Designing a minibinder against a DUF4369 domain-containing protein

How can a small helical protein complement a surface that mixes oily side chains, polar loops and positive charges? Covering the oily parts releases water, but any polar group buried along the way needs a new partner. The target here is a DUF4369 domain-containing protein from Bacteroidales, and the binder has 82 residues.

Target sequence: MKRFKISFLLIFATLAIGISTYAKDKNTTGPTKVYMFGFSASFNDSLIYITDIQAVDSVMIEPKTEFLVGRTAYGNQLQFFLADHKERPNTTCVVFFDKKLENLRKRYNKVMKRYKNSNATILKTLSQDEFRFESEINQVISE

Starting binder: MSEEEIRRFLKTLPGPPILDILEDELEKAYKRGSFNGALEALQILDGIINNQNSERHRRILKRYRRVLLREAVRRFRERLAQ

Co-folded model of the target and the binder:
Amino acid sequence: MKRFKISFLLIFATLAIGISTYAKDKNTTGPTKVYMFGFSASFNDSLIYITDIQAVDSVMIEPKTEFLVGRTAYGNQLQFFLADHKERPNTTCVVFFDKKLENLRKRYNKVMKRYKNSNATILKTLSQDEFRFESEINQVISE
Amino acid sequence: MSEEEIRRFLKTLPGPPILDILEDELEKAYKRGSFNGALEALQILDGIINNQNSERHRRILKRYRRVLLREAVRRFRERLAQ
């Protein structure tokens, strides 16, 4: 119990510092284009969804680490789509991204190979006609 | 329960090995020095926990999350000390 309280407080403090840093960083690289795909799974069944690779034209990238600002919000877009249009509530969604299409395609092929060849999973894809990521730039920089 | 026992237990559950993706993302965050990236990777585990039907499985996954968070804090402190 006491160790849980210490860990929880450290998480909260770290998150608050991170949010403040993003809000205060006036020298961040301006909006840029990345390539992105989504991955969805559930621990309650064997069904996997993977989107096609998509370009997202206006995102913010953390300058020193090159991590996508608001990455979880893009994952939530896929989560909400699956809940609303595929009757799959409560999925875990992860977004993969890169500034270079070639790098992301290598990651995409690796993920596809892992799950396409698995007897334990059912793999389905989502085309860009079915689902498109939208930039979260207005949510990230609205401060 | 040791970290290896937790990992072995998790591999017996239905569903894909999404934990390999979690571990890859944590390692990427460590290599790039992004603590926010590590916290976002741990949100993958939060999603898994929230989607469990079994309270026993939920408790085991919460313990695993604490282990991973402690490791993340330790590794980033060591990085800053260099």

All structures and outcomes come from a prediction model, and real binding may differ. Every mutation is in the binder, and each trial is compared with the baseline, the best design so far. The starting binder cannot be placed reliably on the target, so its residues have no assignable contacts.

Trial 1. What follows from F35L/G37K in helix 3 together with R77M in helix 4?

Result: The calculation disfavors the set. It removes an aromatic ring and relocates a positive charge, but the placement remains uncertain, so no contact explains the decline.

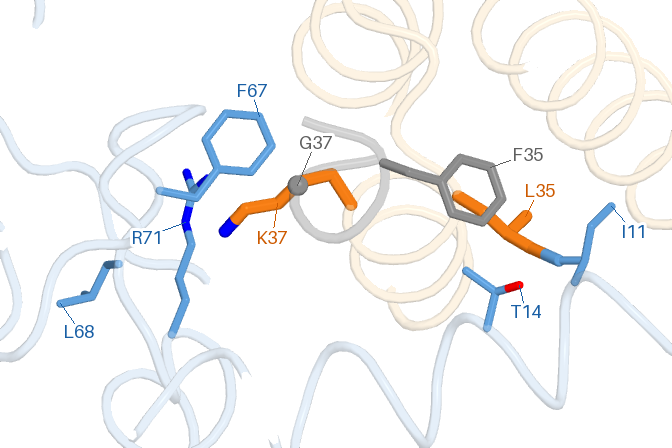
G37K and F35L near target F67, L68 and R71, with old side chains gray, new ones orange and target residues blue. Here and below, any dashes link polar atoms that lie close in one sampled model; the text follows the consensus of the predictions, so the two can differ.

Trial 2. How does helix 2 respond to G15D/D24N/A29I, which shifts an acid toward its start and enlarges an alanine?

Result: These mutations are disfavored. Aspartate restricts the backbone more than glycine does, but without a dependable complex the cause stays open.

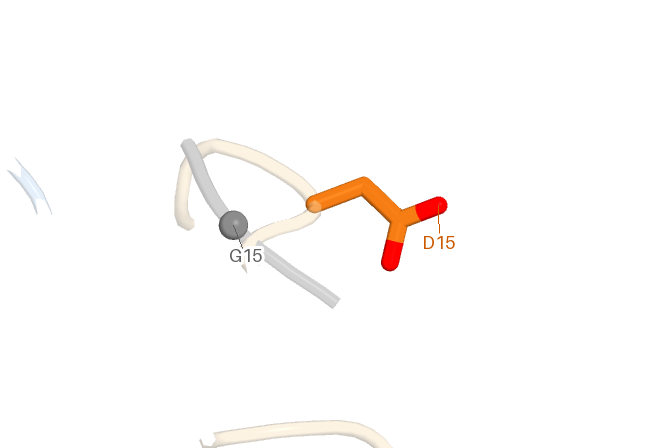
G15D, with the old binder laid onto the new pose and no target residue close enough to draw.

Trial 3. What if L13N/P17F makes a loop residue polar and puts an aromatic ring in helix 2?

Result: The calculation is essentially indifferent, and the baseline stays. The binder still has no settled position, so this says little about either residue's role at an interface.

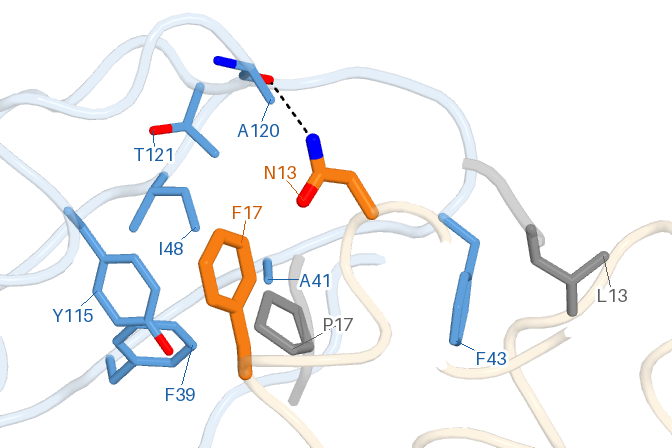
P17F and L13N with target F39, A41, F43, I48 and Y115.

Trial 4. Consider N51Q/Q52D, which lengthens an amide at the end of helix 3 and adds an acid to the next loop. What happens?

Result: The pair is disfavored, and there are no trustworthy contacts to say why.

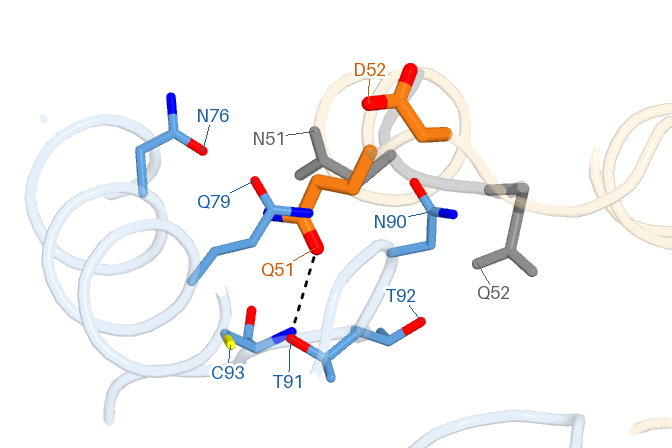
N51Q and Q52D near target N90, T91 and T92, with the old binder laid onto the new pose.

Trial 5. E25R/L69Q reverses a charge in helix 2 and makes a helix 4 leucine polar. How does it fare?

Result: The calculation favors the baseline over this variant. Charge repulsion or a weakened binder core could be responsible, but the placement is too uncertain to tell.

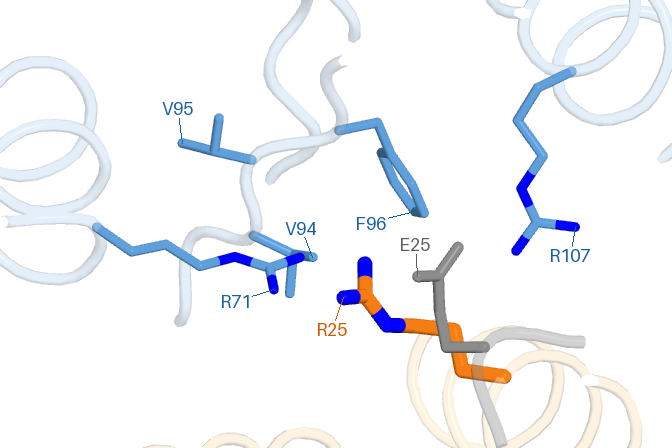
E25R with target R71, V94, F96 and R107.

Trial 6. What is the effect of L13Y/I18P, placing tyrosine in the loop and proline in helix 2?

Result: It is disfavored, again with no reliable complex. Proline lacks a backbone NH and may disturb the helix, although the tyrosine could also contribute.

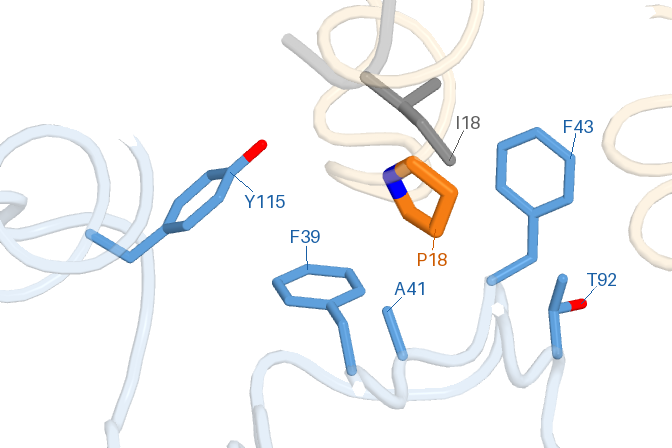
I18P with target F39, A41, F43 and T92.

Trial 7. Both mutations in L69V/R77F lie in helix 4. What comes of shrinking a leucine and trading a charge for a ring?

Result: The calculation disfavors the exchange, and the binder remains unplaced. Valine suits helices less well than leucine, which is one possible cost.

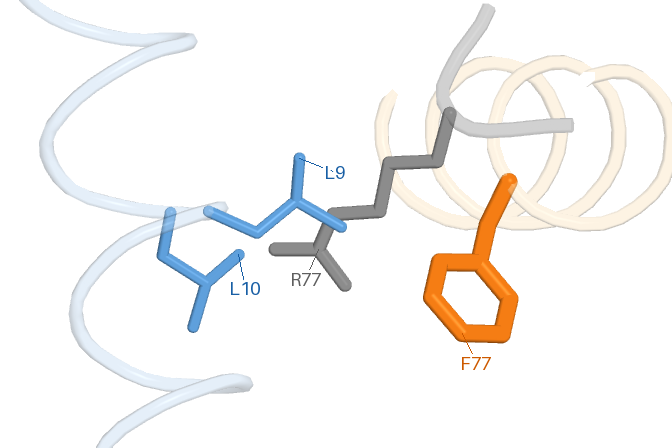
R77F near target L9 and L10.

Trial 8. L39I/I48V reshapes two aliphatic side chains in helix 3. Does the prediction move?

Result: The pair is neither favored nor disfavored to any real degree. These conservative swaps leave the placement unresolved, and the baseline is kept.

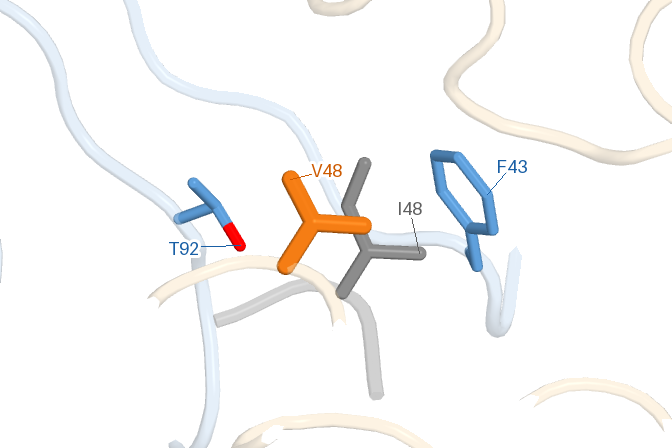
I48V with target F43 and T92.

Trial 9. What does A29D/N36T do by adding an acid to helix 2 and a branched polar residue to helix 3?

Result: This variant is disfavored, for reasons that its uncertain position does not reveal.

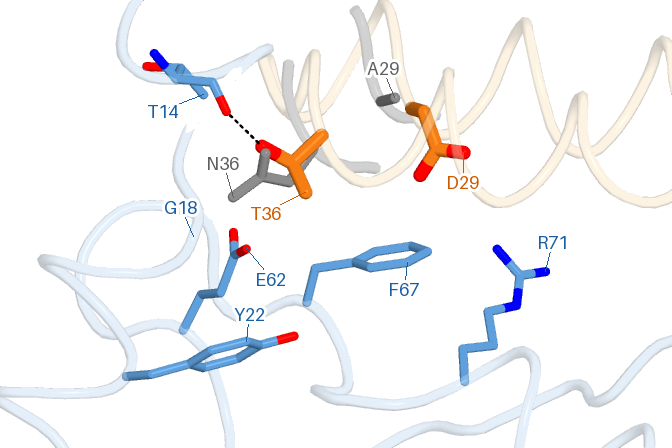
N36T and A29D with target E62, F67 and R71.

Trial 10. I18L/N53L puts leucine in helix 2 and in the loop after helix 3, where neither old residue has a known partner. What follows?

Result: The calculation favors it, and both mutations enter the baseline. The binder now has a credible position, with its L18 resting against target A41, S42 and T92 and its L53 grazing target N44. Leucine branches farther from the backbone than isoleucine and may fit this patch better. The contacts point toward L18, but neither mutation is tested alone.

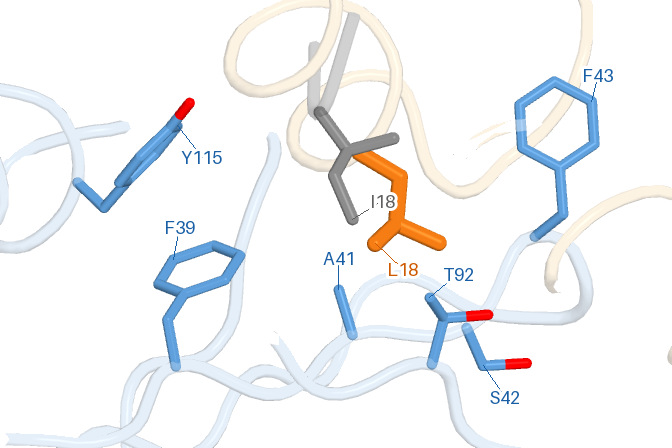
I18L with target A41, S42, F43 and T92.

Trial 11. Binder L10 in helix 1 and L13 in the following loop lie against target F43, while binder D24 forms a salt bridge with target R114. What happens with L10G/L13H/D24L?

Result: The set is strongly disfavored, and the complex is no longer reliably predicted. Glycine offers the ring no side chain, histidine is more polar than leucine, and leucine cannot pair with arginine. Any of these losses could matter.

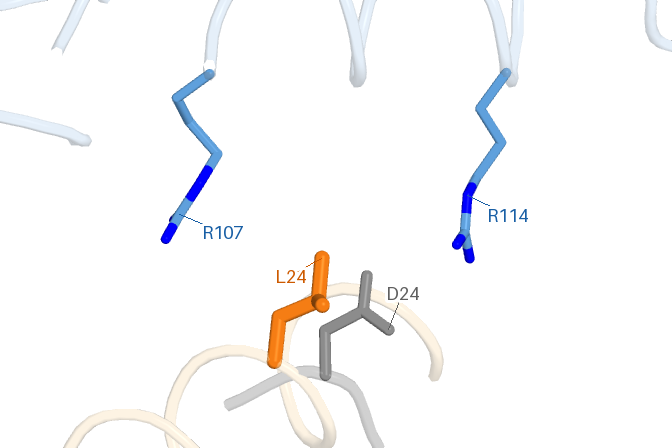
D24L with target R107 and R114.

Trial 12. In helix 3, binder L39 has no lasting target contact and G47 just reaches target T92. How does L39D/G47N fare?

Result: The calculation disfavors it heavily, and the defined placement disappears. A charge at position 39 might upset the binder's own packing, but this trial cannot separate the two mutations.

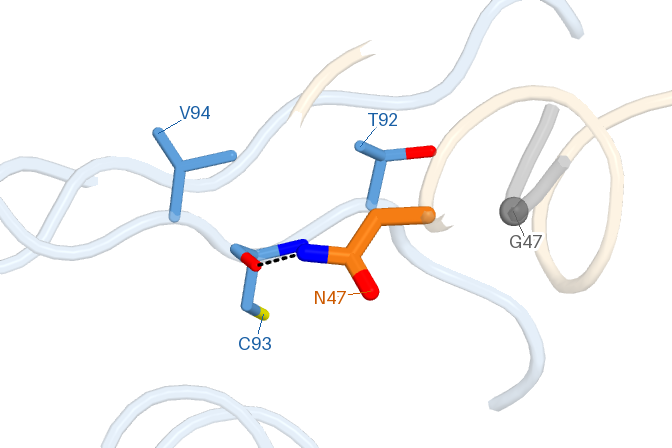
G47N with target T92, C93 and V94.

Trial 13. Binder loop residue P14 lies against target N44 and D45, binder I48 meets target F43, and binder L53 brushes target N44. What does P14V/I48F/L53F bring?

Result: It is disfavored, and the binder's position becomes uncertain. Losing proline may loosen the loop, or the added rings may crowd this part of the target.

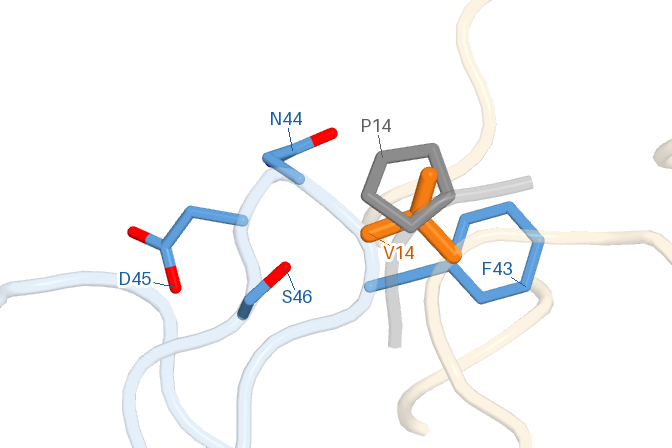
P14V with target F43, N44, D45 and S46.

Trial 14. Binder P16 in helix 2 makes no steady target contact, and N36 in helix 3 sits against target F67. What is the outcome of P16A/N36D?

Result: The pair is strongly favored and joins the baseline. Binder A16 still has no steady partner, D36 still meets target F67, and binder Q52 no longer packs against target F43. The contacts therefore do not explain the gain. Alanine may let helix 2 start more comfortably, or aspartate may stabilize the start of helix 3 and suit the target's positive charge.

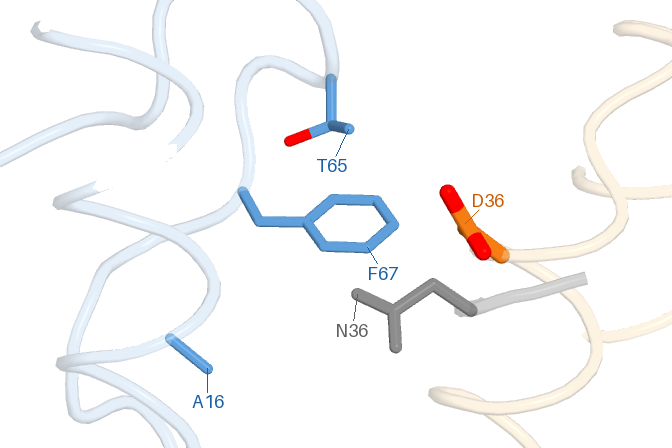
N36D with target A16, T65 and F67.

Trial 15. Binder G37 skims target F67, and L39 still has no regular partner on the target. What about G37M/L39D?

Result: The calculation disfavors this combination. Binder M37 settles against target F67 and binder D20 gains a salt bridge with target R114, while D39 finds no steady partner. However, binder I21 leaves target V94, and the backbone of binder G47 loses its hydrogen bond to target T92. New contacts can thus come at the expense of others. L39D has now appeared in two disfavored variants, suggesting, without proving, that the leucine supports the binder's fold.

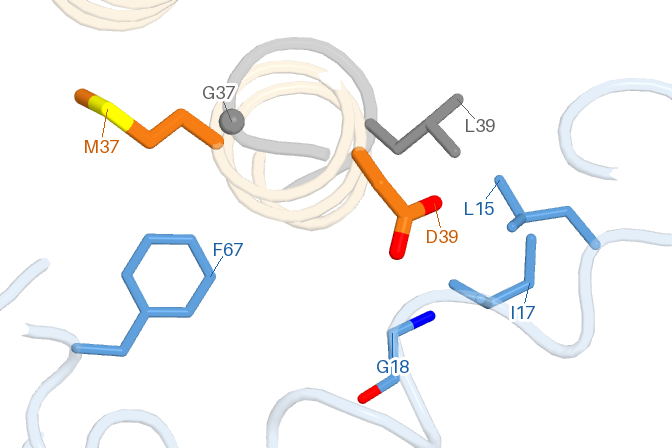
L39D and G37M with target L15, I17 and F67, the old binder laid onto the new pose.

Trial 16. The backbone of binder G47 hydrogen-bonds to target T92, binder I48 lies against target F43 and T92, and binder Q52 lightly touches target F43 and N44. What does G47N/I48A/Q52A do?

Result: The set is favored and is carried forward. Binder N47 both packs against and hydrogen-bonds to target T92. Binder A48 keeps the contact with target F43 and bonds to T92 through its backbone, while A52 retains the light contacts of the glutamine.

Elsewhere, hydrogen bonds form between the backbones of binder G15 and target S42, between binder Q43 and target T72, and from the backbone of binder L53 to target N44. In exchange, binder P14 leaves target F43, binder L18 leaves target F39, and binder N51 loses its bond to target T92. Smaller side chains may let helix 3 sit closer, though no single mutation can take the credit. G47N was also in the heavily disfavored trial 12, so its companions evidently matter.

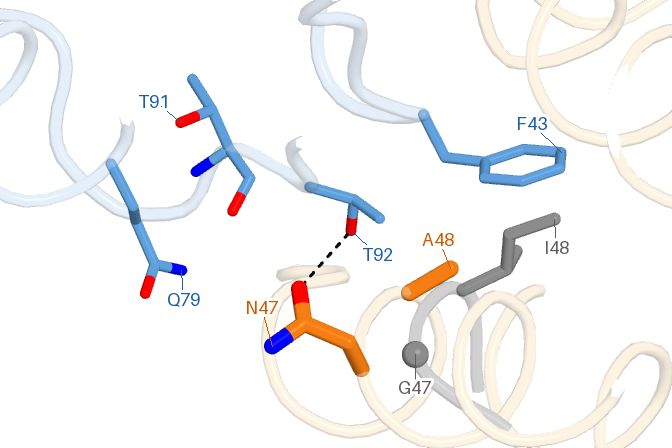
I48A and G47N with target F43, Q79, T91 and T92.

The best design overall carries P16A/I18L/N36D/G47N/I48A/Q52A/N53L. The calculation strongly favors it over the start and places it on the target with confidence.

Final binder: MSEEEIRRFLKTLPGAPLLDILEDELEKAYKRGSFDGALEALQILDNAINNALSERHRRILKRYRRVLLREAVRRFRERLAQ

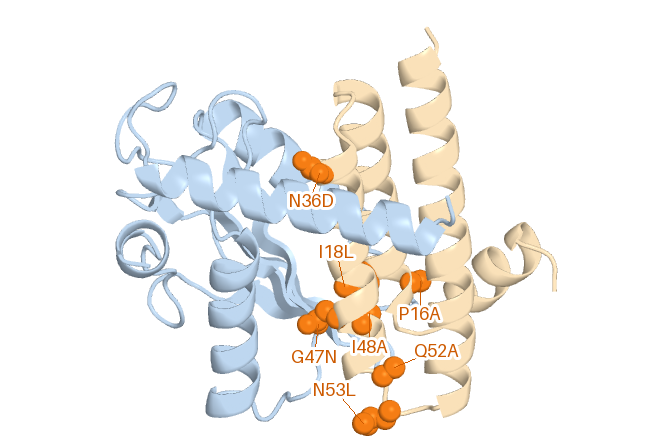
The final complex, with the target pale blue, the binder pale orange and side chains that differ from the start as orange spheres.

What does this target want from a binder? The predictions favor nonpolar cover for its loop residue F43, supplied by binder L13, L18, L19, A48 and L61. They also favor compact hydrophobic residues over its strands: binder P17 against target F39 and I48, binder I21 against target F39, V94 and F96, and binder I44 against target V94.

Around this center, the favored design sets acids opposite arginines, with binder D24 at target R114, E25 at target R71 and R107, and E40 at target R71. Amides serve the polar edge, with binder Q43 at target T72, N47 at target T92, and N51 at target N90 and T91. The binder backbone bonds to the target's loop at S42 and N44. Alanine at binder position 16 with aspartate at 36 is also favored, for reasons that remain unclear.

The predictions argue against stripping the leucines around target F43, removing the acids that face its arginines, charging binder position 39, or putting aromatic bulk at binder positions 48 and 53. Each of these cautions comes from mutations made in combination, so none is established for a single position.